Student: An exposed leucine stands out on the strands of this site, among mostly polar neighbors. It belongs to an antifreeze protein from Agaricomycetes, possibly one domain of it.

The target sequence is: MFSVGIYSLIAPMIVSVVQAAGPAAINLGTAGNFTILAKSGISTVPNSDITGNIGVSPSSGTSLTGFALTISPSGVFATSAQVSGSLLAADFAAPTSSQLSTAIVDMQTAFKNGTSRVHPNSRNLLAGRLTSQTLSPGLYKWTSGVTVTTSLTLNGTENDVWIFQIQKNLVFATGAETILAGGALSKNVFWVVSGSVDLLASASLEGVILGGTEIALVTGALVNGRIFSQTAVTLQQSVVNPNQ

The starting design, a minibinder, is: MSLFSLPLAFFRLLKKFLKKNPDDPSSEGLFRLLKEFFKENPDISEEERELYIEFVKEVIEDISKNGGRFSQNKFYQAYKKFRKRMLKYKEKQ

Computed backbone of the complex, before any changes:
């Protein structure tokens, strides 16, 4: 005698949840024309190597420190052996002041856009103590500071975005690095930091830094990306290559 | 003098050469630059020289894989690896 249970109802349709490819990228506007943009100053302990243009506003060209500036004949920009593009400051000849004012507003808008993103995929991951972690694309929020030791791997495709909202300070320990895996691109990595950013000796970071306060690159640090500070940027024999 | 003073100096020298010769840069030219750099900096040890050679070889290989064209992003990634190897070497002293 047999009881054949009903084994097949309609097999549940597996609805693949199409995971969004992470959040939308932060629009940099005209700030994206700058490798480094800051309000109160950019200083270097020579020789650093910066690719692209750098600017300060509303601060003057005297806040571009350690570059041994050569002012162009037009007075519109300066040059330095440490910078492949132009150095711009708010007291340079027209149209530099108005161009910088627009870029600074766009930098502020980008920072507010980054801090205002909601519904993080992860909140206070590992209490901000990241070591040898691999992260999928997404919006990550810390109400604390964040320290990266050893490495942080970002695994995704070329259109995937990481946004790190950090309410306090970001520190990359000596030699700590970002690793891009799969097809991940540095231009799609955003570090939105309300406190300070310190990349310690030989540390390397991939992405765009949107900082509310000082950003410091200690001797031998490397950024593949762009650096935007509401205050100041300090470099010590460091490399900054924009994430094109 | 910092740990990365000479590596950064070579990086900047090599970058200038590659930007001036972005299409099919000569491997002989790259190794000539390296040879001249060693002549001007004789205190670089044999072990350190191997790290510079590995860096140049990686740059040559990346160019070959890219149809003979210079890629700035691949160059910076090669330099990142070179710096990491140099840091590791110096820590073993």

How do they meet?

Tutor: Every structure and binding outcome here is a prediction from modeled complexes, with nothing measured. That leucine, target L222, lies under Y79 and R83 of the binder's helix 4, which also reaches target E177, E206 and N241. Binder helix 1 covers target D49, T51, Q237 and V239. Each variant is made from, and compared with, the best design so far, called the template.

Student: What does F4S do, in the binder's opening loop?

Tutor: Predicted affinity increases. The phenylalanine lay against target S202 and G220, while serine has no lasting contact. Binder R83 trades its backbone hydrogen bonds there for another bond to S202, and binder L87 gains target T174. Removing the ring may let helix 4 settle differently. This becomes the template.

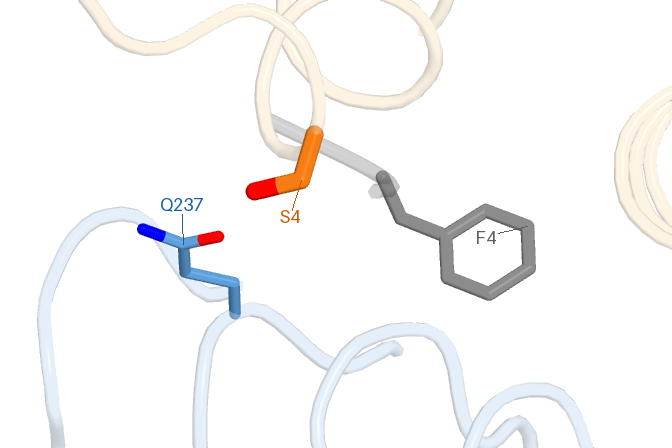
F4S near target Q237, with the old binder laid onto the new pose, the old side chain gray, the new one orange and target residues blue. Only one of the repeated predictions is pictured each time, with dashes for its possible hydrogen bonds; the text follows the consensus of the predictions, so the two can differ.

Student: And L87Y, on helix 4?

Tutor: The calculation disfavors it. Tyrosine keeps leucine's contact with target T174 and adds G175 and S202, but binder K80 loses its packing and salt bridge with target E177. The larger ring may shift the helix, so touching more residues need not help.

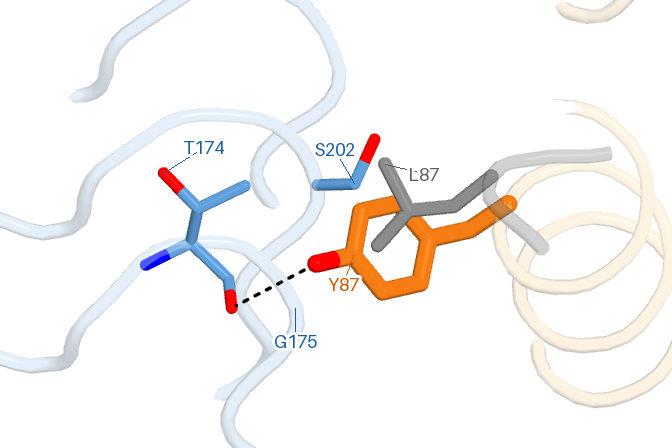
L87Y with target T174, G175 and S202.

Student: What about L8D, in helix 1?

Tutor: That is a large predicted loss. Leucine rested on target Q237, and with aspartate the binder has no reliable placement. A negative charge near target D49 could be repelled and would be costly to shield from water, though that is an inference.

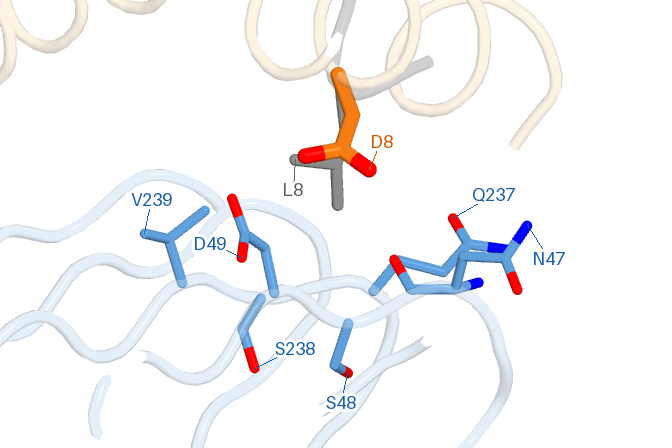
L8D with target D49, Q237, V239 and neighboring residues.

Student: How does F11K fare, a turn further along?

Tutor: It comes out far behind in the prediction. Phenylalanine covered target D49 and V239; lysine exchanges that for a salt bridge to D49. Binder Q72 also loses its hydrogen bond to target N241, and binder Y76 moves from T51 and V239 toward L222 and N224. A charge pair apparently cannot replace the ring's nonpolar surface.

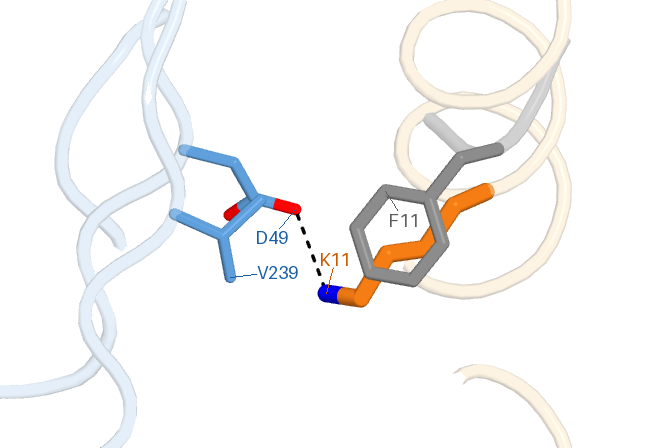
F11K with target D49 and V239.

Student: Suppose K15T, Q77R and K80I come together?

Tutor: Predicted affinity decreases sharply, and no dependable pose emerges. In the template, binder K15 bonds to target D49 and T51, Q77 to E206, and K80 to E177, E206 and the T178 backbone. Removing both lysines from these acidic patches is a plausible cause, but the three replacements cannot be separated.

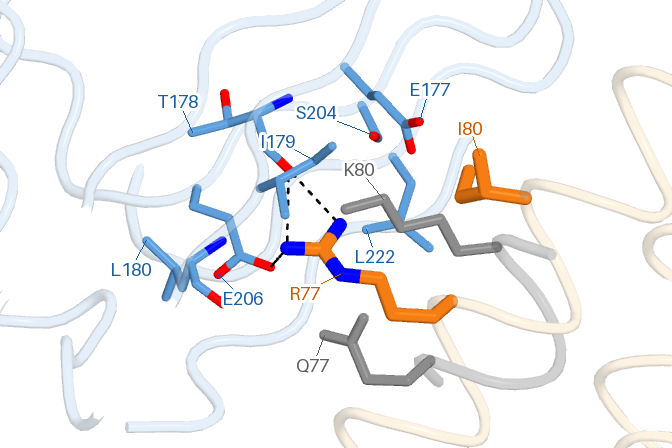
K80I and Q77R with target E177, T178, E206 and surrounding residues.

Student: Back in helix 1, what happens with L8T?

Tutor: The prediction is about level. Threonine swaps leucine's packing on target Q237 for a hydrogen bond to its backbone. This position evidently accepts a small, neutral polar group, which suggests aspartate's charge was the trouble. The template keeps L8.

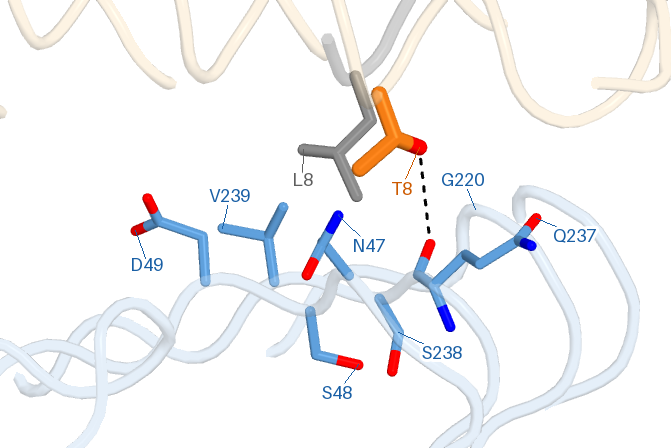
L8T with target D49, Q237, V239 and nearby residues.

Student: What does the prediction make of Y76H, on helix 4?

Tutor: It is a poorer predicted binder. Tyrosine hydrogen bonds to target T51 and lies over V239 and N241, whereas histidine retains only N241. The smaller, more polar ring probably covers these strands less well.

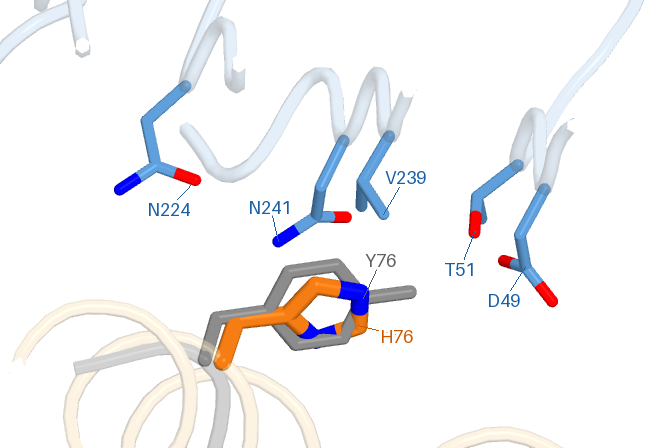
Y76H with target T51, V239, N241 and their neighbors.

Student: And Y76I at the same position?

Tutor: This one is favored by the calculation. Isoleucine gives up target T51 and V239 but fits against L222, N224 and N241. Binder K80 also shifts onto L222, leaving E177. So neither the tyrosine's hydrogen bond nor that salt bridge is indispensable, and nonpolar cover for the exposed leucine may be worth more. I76 joins the template.

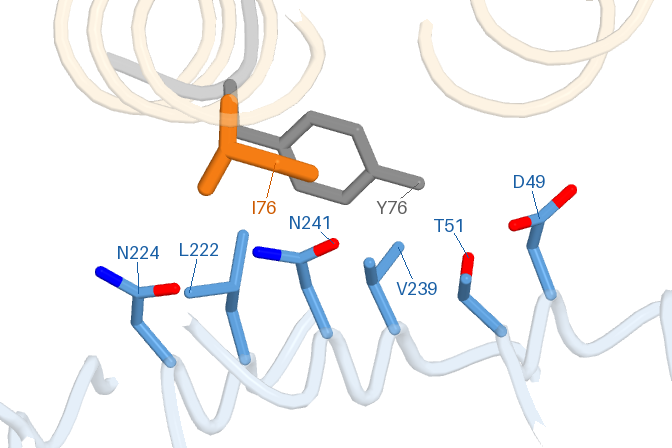
Y76I with target T51, L222, N224, V239 and N241.

Student: What follows from R83P, later in that helix?

Tutor: A large predicted loss. Arginine hydrogen bonded to target S202 and leaned on G220; proline only grazes them, and binder K80 leaves L222. Proline also lacks the backbone NH a helix needs, so distortion of helix 4 may matter more than the missing arginine.

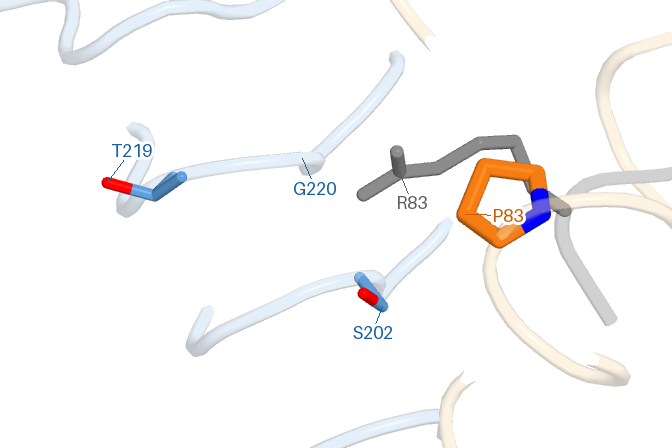
R83P with target S202, T219 and G220.

Student: How about combining K15N, I76H and K80L?

Tutor: The calculation strongly disfavors that variant and cannot place it with confidence. The replacements remove binder K15 from target D49 and T51, I76 from L222, N224 and N241, and K80 from its salt bridge with E206. Histidine at 76 already fell behind on its own, and both lysines are gone again, so no single replacement can be blamed.

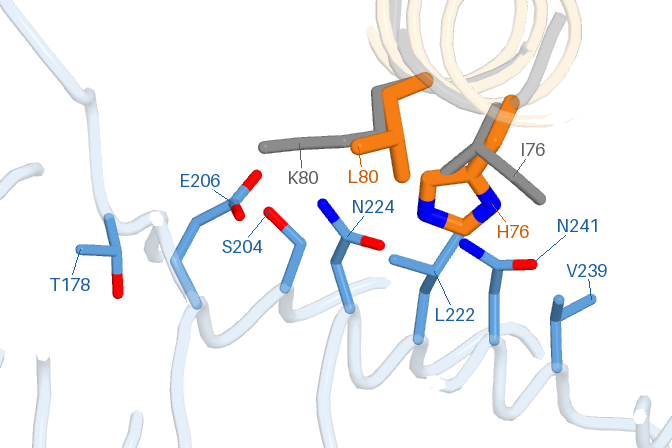
I76H and K80L, with the variant laid onto the earlier design's pose, beside target E206, L222, N224 and N241.

Student: What about I76F, Q77Y and R83I, all on helix 4?

Tutor: Together they come out ahead in the prediction. F76 keeps isoleucine's partners and adds target V239. Y77 keeps glutamine's hydrogen bond to target E206, packs against it and also bonds to N224. I83 hardly reaches target S202, so arginine's bond there is dispensable in this setting. Elsewhere, binder K15 gains target S84 and binder N73 gains N241, while binder R12 loses its salt bridge to D49. Broad aromatic faces plausibly suit these strands, but the credit belongs to the set, and all three enter the template.

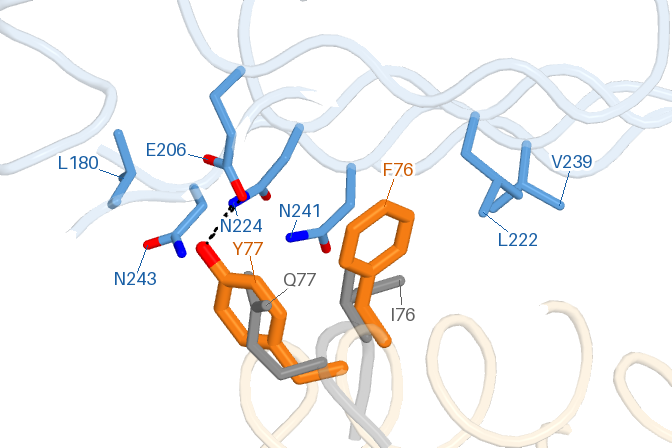
I76F and Q77Y with target E206, L222, N224, V239 and N241.

Student: What if F11L, F76M and Y77M are made together?

Tutor: The result is a much poorer predicted binder. L11 keeps target V239 but loses D49, M76 holds only N241, and M77 finds no stable partner. Binder N73 also lets go of target N241 and N243. Nonpolar character alone seems insufficient without the right shape and reach, although each ring's share is unknown.

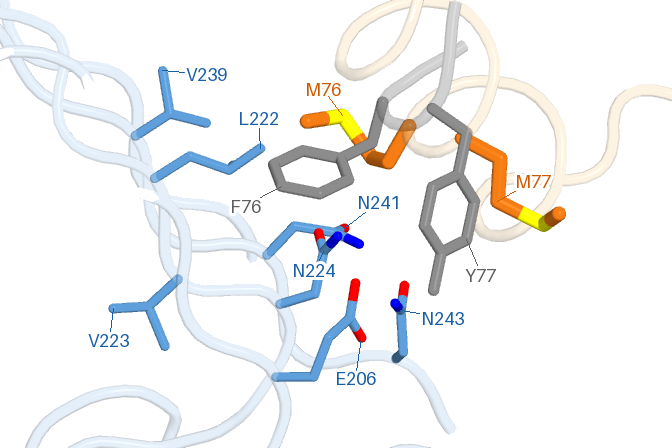
F76M and Y77M with target E206, L222, N224, V239 and N241.

Student: How does K80F do by itself?

Tutor: Predicted affinity decreases steeply. In this template, the lysine lies along target E177, S204 and L222, with a salt bridge to E177 and a hydrogen bond to the T178 backbone. Phenylalanine keeps only S204. This spot, between target E177 and E206, appears to want a flexible chain with a positive tip, and a rigid, uncharged ring offers neither.

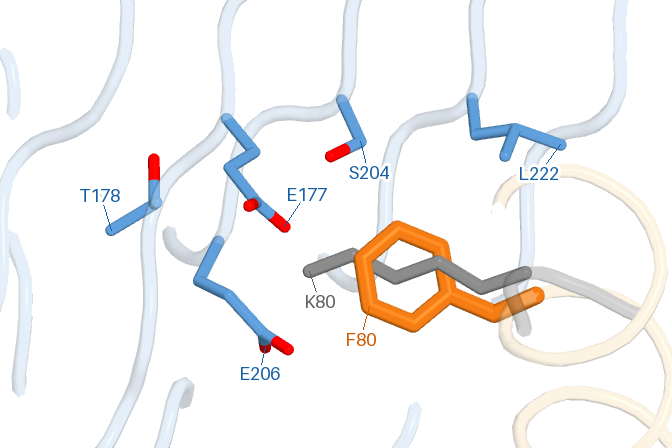
K80F with target E177, T178, S204, E206 and L222.

Student: And N73Q, earlier in helix 4?

Tutor: Predicted affinity is essentially unchanged. Asparagine hydrogen bonds to target N241 and N243, while the longer glutamine only brushes them, and binder F76 picks up V223. Those bonds may add little, since water can satisfy exposed amides too. N73 stays.

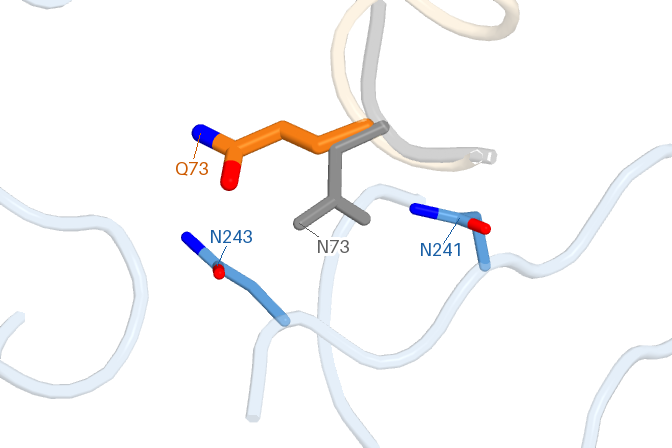
N73Q with target N241 and N243.

Student: Where do L3Q, N73T and Y77W lead as a group?

Tutor: To a predicted loss. Binder L3 scarcely met target S202, and Q3 now makes backbone hydrogen bonds to N47 and Q237. T73 keeps target N241 but loses N243. W77 still bonds to target E206, yet loses tyrosine's packing there and its bond to N224, and binder Q72 loses N241. The new loop bonds may not repay the losses along helix 4, but no replacement is isolated.

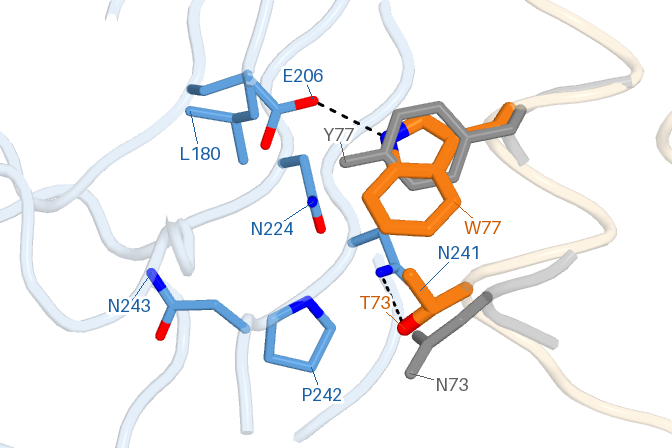
Y77W and N73T with target E206, N224, N241 and N243.

Student: What does S5E do, at the start of helix 1?

Tutor: It is neither favored nor disfavored to any clear degree. Serine barely reached target Q237, while glutamate packs against it and hydrogen bonds to it. The contacts do not explain why this brings no predicted gain. The template keeps S5.

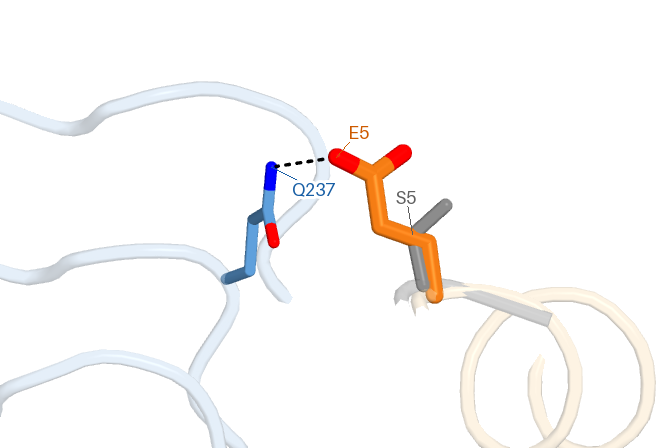
S5E with target Q237.

Student: Which design is best overall?

Tutor: The one carrying F4S, Y76F, Q77Y and R83I. It comes out far ahead of the start in the prediction, with a confidently modeled interface.

Its sequence is: MSLSSLPLAFFRLLKKFLKKNPDDPSSEGLFRLLKEFFKENPDISEEERELYIEFVKEVIEDISKNGGRFSQNKFFYAYKKFIKRMLKYKEKQ

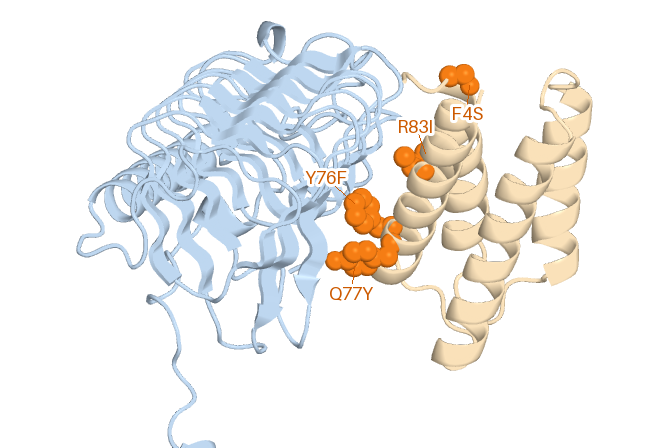
The whole final complex, with the target pale blue, the binder pale orange and side chains that differ from the start as orange spheres.

Student: So what does this target want from a binder?

Tutor: The predictions favor nonpolar cover across its strands, flanked by positive charges at its acidic patches. On the binder, that means phenylalanine at 11, over target D49 and V239, and a well-fitting hydrophobe at 76, phenylalanine or isoleucine, over target L222, N224 and N241. Tyrosine at 77 bridges target E206 and N224, though its benefit appears only in combination. Lysine is favored at 80, beside target E177 and E206. Lysine at 15, facing target D49 and T51, also looks worth keeping, but it is never replaced alone.

At the edges, the predictions prefer serine to phenylalanine at binder position 4, accept leucine or threonine at 8, and show little preference between the residues compared at 5 and 73. They argue against aspartate at 8, lysine at 11, histidine at 76, phenylalanine at 80, proline at 83 and tyrosine at 87. Above all, they disfavor giving up central packing for a new salt bridge, or stripping the lysines from the target's acidic patches.